# Shaping a nanobody against SecB

The target is preprotein translocase subunit SecB from Cytophagales.

Target sequence: MADKRIPFFIKAINTLEFATLPNIYKKEENVRITTNFQIGIDEKNNGIAVLLELNYTCNKNPFIIFKIQNEFGVDNDSFESFKNTKENKIIVPKGFLNHLAAMTVGTVRGVLHEKLKKTEFSEFLLPAIDVSEIPNEDMEYPLEQVAKKKKA

Starting nanobody, numbered sequentially like the target: QVQLVESGGGLVQAGGSLRLSCAASGRTSSIYQMGWFRQAPGKERESVAAISWSGGSTHYADSVKGRFTISRDNSKNTVYLQMNSLKPEDTAVYYCAAATFDFGLRIGGYAYWGQGTQVTVSS

Structure prediction before any mutation:
């Protein structure tokens, strides 16, 4: 069975927030890593963003704060195929988004390593992350409508 | 890179109306979506409404559908929240936020935030 491939490219990597708070970290305490993924689209430019908010916490207080986003450009024919004009929706396949999430994890791991290598936190790495539920289903977005002139 | 300033908050009686404004400045060409969020005392910040910069896509929380309307004025880089039929439960600090992609009501996707404006609805 032939696989349908969706051509895409990495358009940009945006660091939205990065901070370390050394006074929060205690070597003897447990470290918790939290991740929060968000996925957005830019219909005008056939764009998809995968944003990761990453925190390393010690006793519920963050000492590494990192918010970073990959922007992807999607092949025009493929992006058009996501559009359902009858239902006024854009529907992006789960499997494709899982793939973009996996690439974003790789990007984040590399950037995090570089940002931390000259700090006291150089040994902290992003662990392996299972992206099979990022997202857990196809994602739907409203199709952009031409702004309508309204009565005053 | 983007600065957001809310205005229009105040005290209003239940059943009344207010119109909030959010003026964006700085690197506004990167904005794709604007949203309104609110936080009542002792509660977590929650989504209220969002609108794409083009104005063609809107989102509303269920709790405000039919009462609140989000809109924008392209010429002024300004987004509005018209709040009608206000209830005491709408009392909160209202925050304007901006995102560079369509994240809908997903609060984690919003990168730029205003300082907030207080809305108080008396019974």
């Amino acid at each position: 069975m032939a696989d349908k491939r969706i051509p895409f490219f990495i358009k940009a990597i945006n660091t939205l927030e990065f901070a370390t708070l050394p006074n929060i970290y205690k070597k003897e305490e447990n470290v918790r890593i939290t991740t929060n993924f968000q996925i957005g689209i830019d219909e005008k430019n056939n764009g998809i963003a995968v944003l990761l908010e990453l925190n390393y916490t010690c006793n519920k207080n963050p000492f590494i704060i990192f918010k970073i986003q990959n922007e992807f450009g999607v092949d025009n024919d493929s992006f058009e195929s996501f559009k359902n004009t009858k239902e006024n929706k854009i529907i992006v396949p789960k499997g494709f988004l899982n793939h973009l999430a996996a690439m974003t994890v790789g990007t984040v791991r590399g950037v995090l390593h570089e940002k931390l290598k000259k700090t006291e936190f150089s040994e902290f790495l992003l662990p392996a992350i299972d992206v099979s539920e990022i997202p857990n289903e196809d994602m739907e977005y409203p199709l952009e409508q031409v702004a309508k002139k309204k009565k005053a | 890179q983007v600065q957001l300033v809310e205005s229009g908050g105040g005290l209003v009686q239940a059943g009344g109306s207010l119109r909030l404004s959010c003026a964006a400045s700085g690197r506004t060409s990167s904005i794709y979506q604007m949203g309104w969020f609110r936080q009542a005392p002792g509660k977590e910040r929650e989504s209220v409404a969002a609108i794409s910069w083009s104005g063609g896509s809107t989102h509303y929380a269920d709790s405000v559908k039919g009462r609140f309307t989000i809109s924008r004025d392209n010429s002024k880089n300004t987004v509005y929240l018209q709040m009608n039929s206000l209830k005491p439960e709408d009392t909160a600090v209202y925050y304007c936020a901006a995102a560079t992609f369509d994240f809908g009501l997903r609060i984690g996707g919003y990168a730029y935030w205003g300082q907030g404006t207080q809305v108080t609805v008396s019974s």

All structures and outcomes here are computed, so every verdict on binding is a prediction rather than a measurement.

## CDR2 and the target's C-terminal stretch

Q: True or false: S54R with Y110V strengthens predicted binding.

A: False; predicted binding gets far weaker. In the starting binder, Ser54 of CDR2 hydrogen-bonds to target Glu144, while Tyr110 of CDR3 only grazes target Lys67. Arginine might seem suited to a glutamate, but the variant has no reliable pose to explain the loss. The starting design remains the incumbent, the best so far.

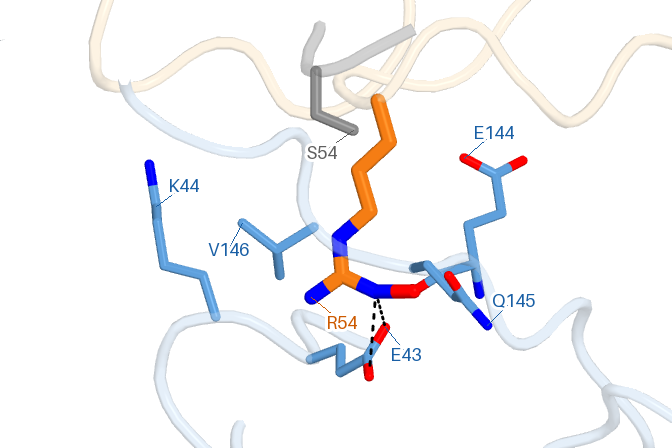
S54R near target Glu43, Lys44 and Glu144, with the old side chain gray, the new one orange and target residues blue. In every panel, a dashed line is a polar contact in that particular model; the discussion ignores those that don't recur across predictions.

Q: Is modelled complex formation favoured or disfavoured by G56A with D102M?

A: Strongly disfavoured. Binder Gly56 only brushes the target, but Asp102 in CDR3 packs against target Ile41 and bonds with it backbone to backbone. Methionine would remove a like-charge encounter with target Glu144, yet no dependable pose emerges. Neither substitution is kept.

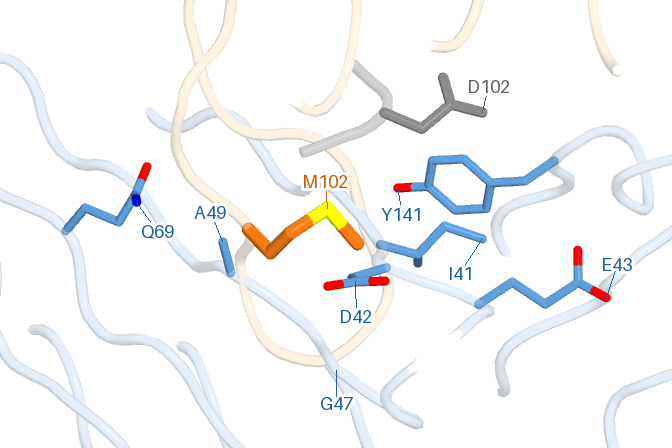
D102M, overlaid on the earlier pose, near target Ile41, Asp42 and Tyr141.

Q: Do S57L, H59M and T100H together compromise predicted binding?

A: Yes, severely. Ser57 and His59 of CDR2 rest on target Pro142, and Thr100 of CDR3 just reaches target Gln69. Greasier side chains could suit a proline, but this variant cannot be placed with confidence, and the incumbent stays.

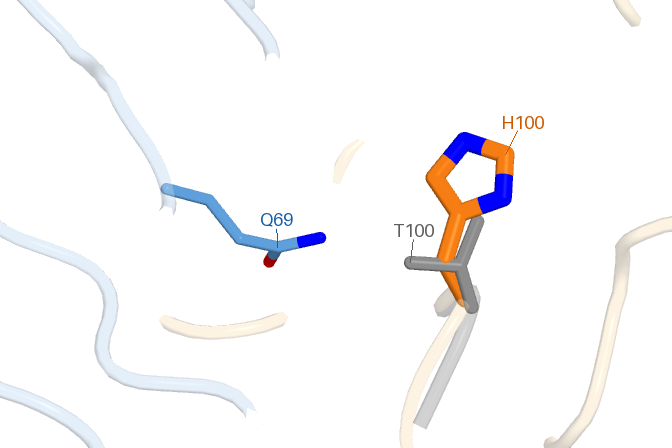
T100H, overlaid on the earlier pose, beside target Gln69.

## CDR3 and the target's strands

Q: Would S29D, S54G and G108S be expected to mature affinity?

A: Yes, predicted affinity rises. Binder Ser108 keeps glycine's backbone bond to target Lys67 and adds hydrogen bonds to target Asn36 and Glu53, polar partners suited to a hydroxyl. In CDR2, Gly54 gives up serine's bond to target Glu144, but the Gly55 backbone gains one. Binder position 29 has no steady contact either way. The trio shares the credit and enters the new incumbent.

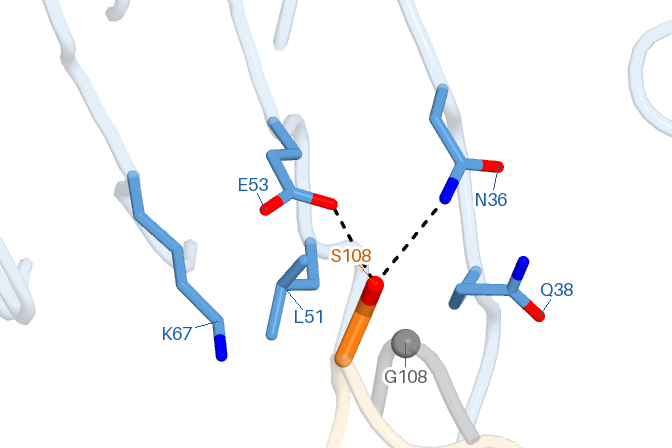
G108S among target Asn36, Glu53 and Lys67.

Q: True or false: F101M, I107Y and S108R improve modelled binding.

A: False; modelled binding falls sharply, with no trustworthy pose. Binder Phe101 covers target Gly40 to Asp42, Gly47 to Ala49, and Glu71, a patch that may need a flat ring more than a flexible methionine. Ser108 also loses its hydroxyl, and Ile107, which skims target Lys67, grows bulkier. The causes cannot be separated, and all are discarded.

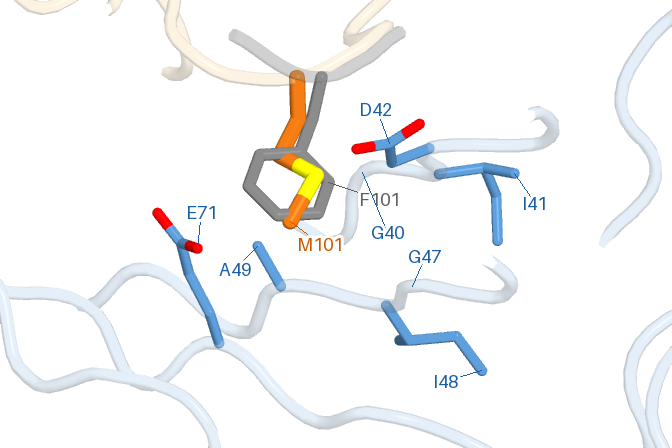
F101M near target Gly40, Ile41, Ala49 and Glu71.

Q: Does G104R favour or disfavour the predicted complex?

A: It favours it. Binder Gly104 has no lasting contact, whereas arginine hydrogen-bonds to the backbone of target Glu140 and packs on target Tyr141. Its length and hydrogen-bond donors probably let it reach this strand. Binder Ser57 and His59 also gain contacts with target Glu144 and Pro142 respectively, and Asp102's like-charge encounter disappears. G104R, tested alone, joins the incumbent.

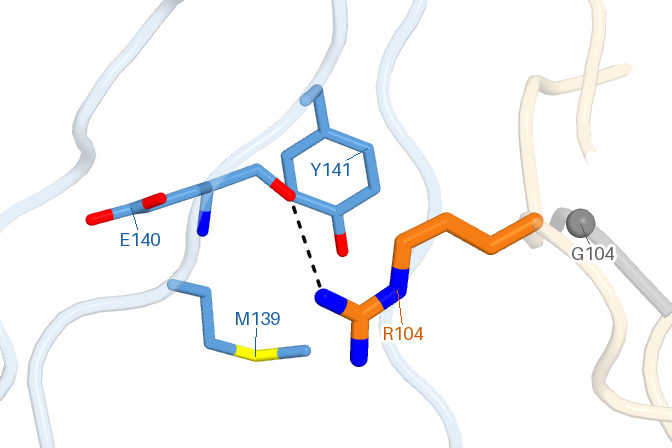
G104R beside target Met139, Glu140 and Tyr141.

Q: Is computed binding compromised by S30R with R106A?

A: No, it is predicted to strengthen. Binder Ala106 packs on target Gln38 as arginine did, suggesting that a short side chain suffices. Position 30 in CDR1 has no steady partner before or after, and binder Ser57 loses contacts with target Glu144. The contacts do not explain the gain, but both substitutions carry forward.

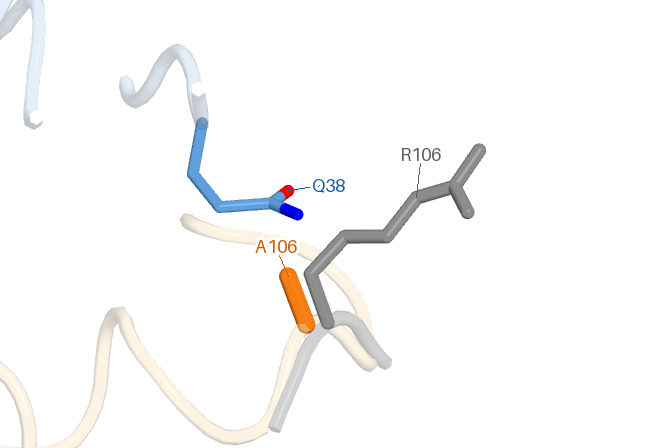
R106A beside target Gln38.

Q: Are S52K, S108W and G109R predicted to mature affinity?

A: No, they greatly erode predicted affinity. Binder Ser52 hydrogen-bonds to target Glu144, Ser108 bonds to target Asn36 and Lys67, and Gly109 lightly meets target Leu51. All become much larger, so crowding is plausible, though no credible pose is available to show it. The incumbent stands.

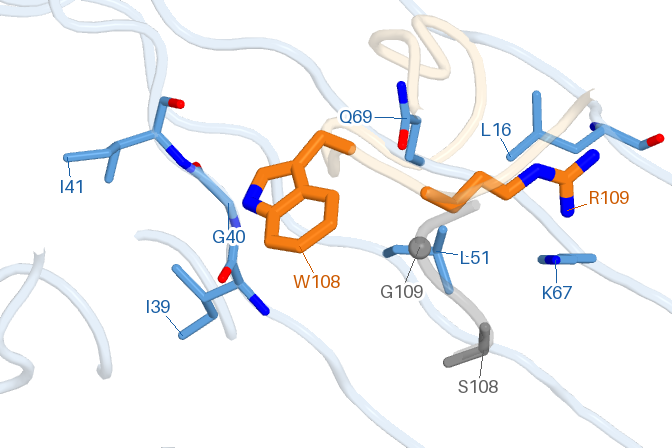
S108W and G109R, overlaid on the earlier pose, near target Leu16, Leu51 and Lys67.

## Target Glu144 and the surrounding surface

Q: True or false: S52Q, S57Y and Y110W tighten predicted binding.

A: False; predicted binding is much weaker. Binder Gln52 only grazes target Glu144, and Tyr57 still packs on target Pro142, but neither keeps serine's hydrogen bond to Glu144. Binder Trp110 remains marginal at target Lys67. Binder Tyr32 also loses its bond to the target Glu43 backbone. These and other losses apparently outweigh gains such as a salt bridge from binder Arg30 to target Glu71, and the set is dropped.

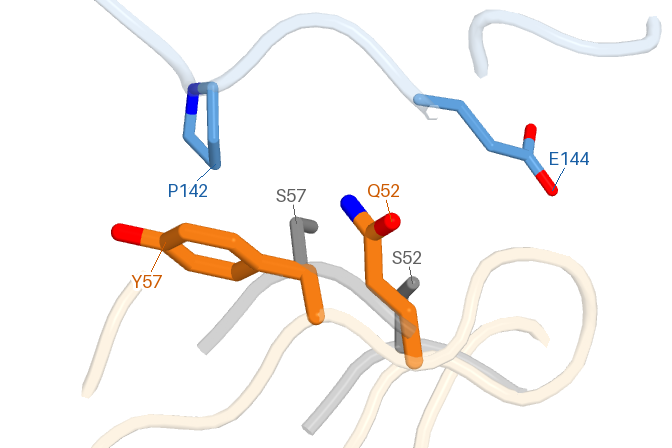
S57Y and S52Q near target Pro142 and Glu144.

Q: Is modelled complex formation favoured or disfavoured by R104G with A106R?

A: Disfavoured. Both restore starting residues. Binder Gly104 forfeits the contacts with target Glu140 and Tyr141, and Asp102 also leaves Tyr141, while Arg106 packs on target Gln38 as alanine does. Given the earlier single substitution, losing Arg104 is the likelier cause. The incumbent is unchanged.

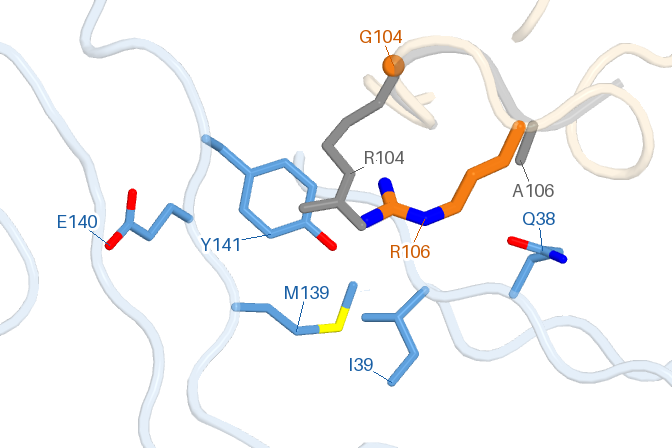
A106R and R104G near target Gln38, Glu140 and Tyr141.

Q: Do Y32W, G55V and F103Y compromise predicted binding?

A: Yes, they do. Binder Tyr103 keeps phenylalanine's packing and adds a hydrogen bond to target Gln69, and Val55 adds packing on target Glu144. In CDR1, however, Trp32 trades tyrosine's contact with target Asp42 and its bond to the Glu43 backbone for packing on target Glu43, Lys44, Glu144 and Val146. The missing hydroxyl may matter, though nothing isolates it. None is retained.

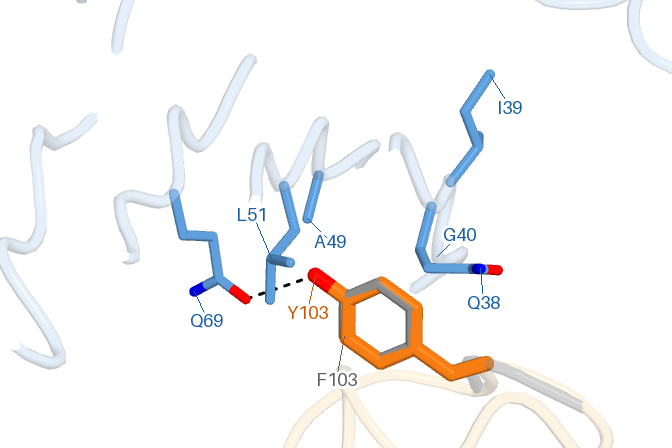
F103Y among target Gln38, Gly40, Leu51 and Gln69.

Q: Would S52D count as affinity-maturing in the model?

A: No, it erodes predicted affinity. Binder Ser52 bonds to target Glu144, whereas aspartate holds no steady contact, probably because it cannot donate that hydrogen bond and carries the same charge. Binder His59 also leaves target Pro142. New contacts from binder Arg30 and Ala111 do not compensate, so serine stays.

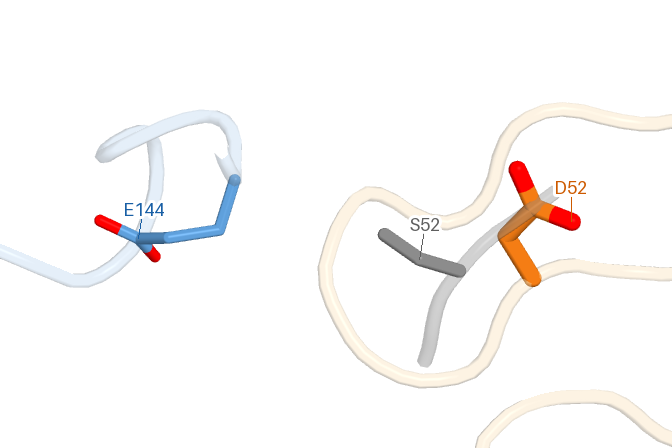
S52D beside target Glu144.

Q: True or false: Q33S, G56A and A111L strengthen computed binding.

A: True, computed binding improves. Binder Leu111 makes a hydrophobic contact with target Leu16, which the incumbent's alanine does not steadily reach. Binder Ala56 keeps its backbone bond to target Glu144 and adds packing, while position 33 stays out of steady contact. Binder Trp53 and Gly54 gain contacts; Ser57, His59 and Ser108 lose some. All three substitutions enter the incumbent, and G56A's presence suggests that D102M drove their earlier joint loss.

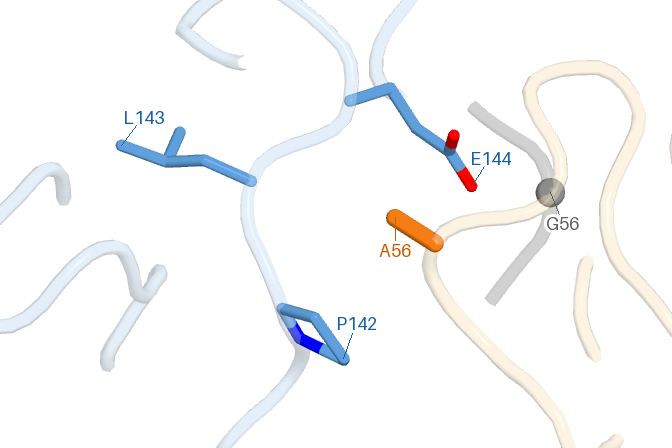
G56A, with the old binder overlaid on the new pose, near target Pro142, Leu143 and Glu144.

Q: Is the predicted complex favoured or disfavoured by S52L, D102G and G109D?

A: Heavily disfavoured, with no convincing pose. Binder Leu52 has no hydroxyl for target Glu144, Gly102 has no side chain to pack on target Ile41 and Tyr141, and Asp109 would put a charge near hydrophobic target Leu51. Any could contribute, and the incumbent holds.

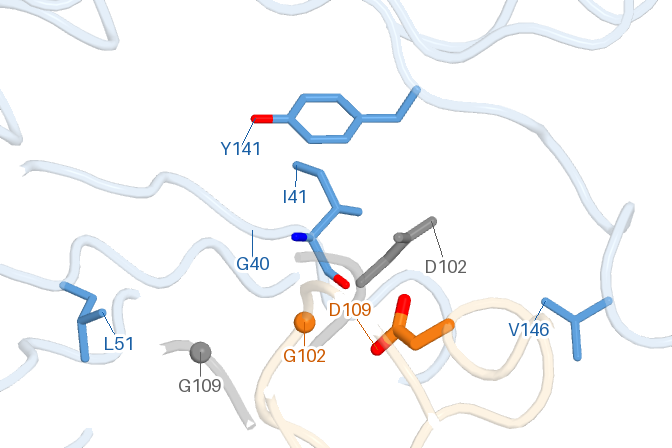
D102G and G109D near target Ile41, Leu51 and Tyr141.

Q: Do D29E, S57R and R104Q compromise modelled binding?

A: Yes, it weakens. Binder Arg57 gains salt bridges to target Glu43 and Glu144, and Glu29 gains a backbone bond to target Lys44. But binder Gln104 loses the bond to target Glu140 and scarcely reaches Tyr141, which Asp102 also leaves. Losing arginine's reach plausibly outweighs the additions, and the set is not kept.

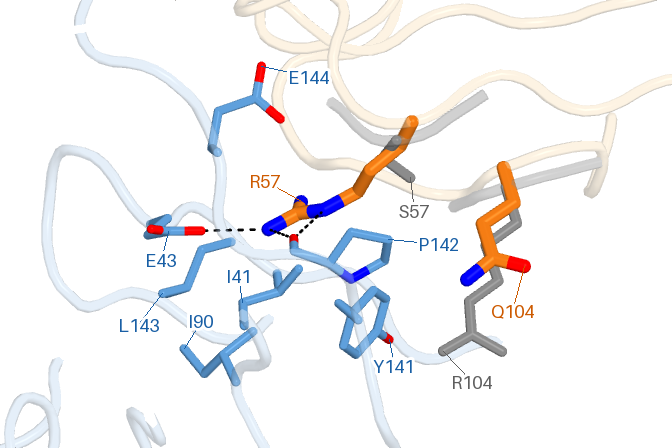
S57R and R104Q near target Glu43, Tyr141, Pro142 and Glu144.

## What SecB wants from a binder

The best design is the last incumbent, predicted to bind far better than the start. It carries S29D, S30R, Q33S, S54G, G56A, G104R, R106A, G108S and A111L.

Final sequence: QVQLVESGGGLVQAGGSLRLSCAASGRTDRIYSMGWFRQAPGKERESVAAISWGGASTHYADSVKGRFTISRDNSKNTVYLQMNSLKPEDTAVYYCAAATFDFRLAISGYLYWGQGTQVTVSS

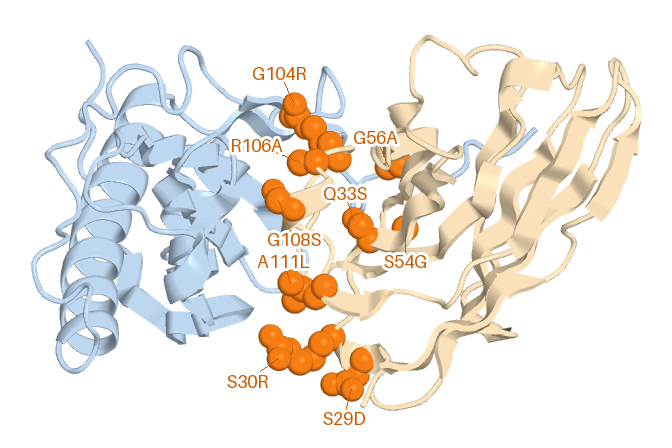
The final complex, with the target pale blue, the binder pale orange and side chains that differ from the start as orange spheres.

The predictions favour a CDR3 lying along the target's strands, with aromatic Phe101 and Phe103 around target Gly40 and Ala49, and Asp102 pairing with the target Ile41 backbone. Long, cationic Arg104, which reaches target Glu140 and Tyr141, is the best-isolated gain. The binder's small Ala106 and Ser108 and hydrophobic Leu111 fit at target Gln38, Lys67 and Leu16 respectively, though each arrives alongside other substitutions.

Target Glu144 appears to suit a compact CDR2, with the Ser52 hydroxyl and backbone bonds from positions 54 to 56. In CDR1, Tyr32 holds the loop at target Glu43, and Arg30 forms a salt bridge with target Glu71.

The predictions argue against an acid at binder position 52 and against shortening Arg104. Less directly, they discourage larger residues at binder positions 52, 57, 108 and 109, or replacing Tyr32, Phe101 or Asp102. They favour adding contacts while preserving these anchors.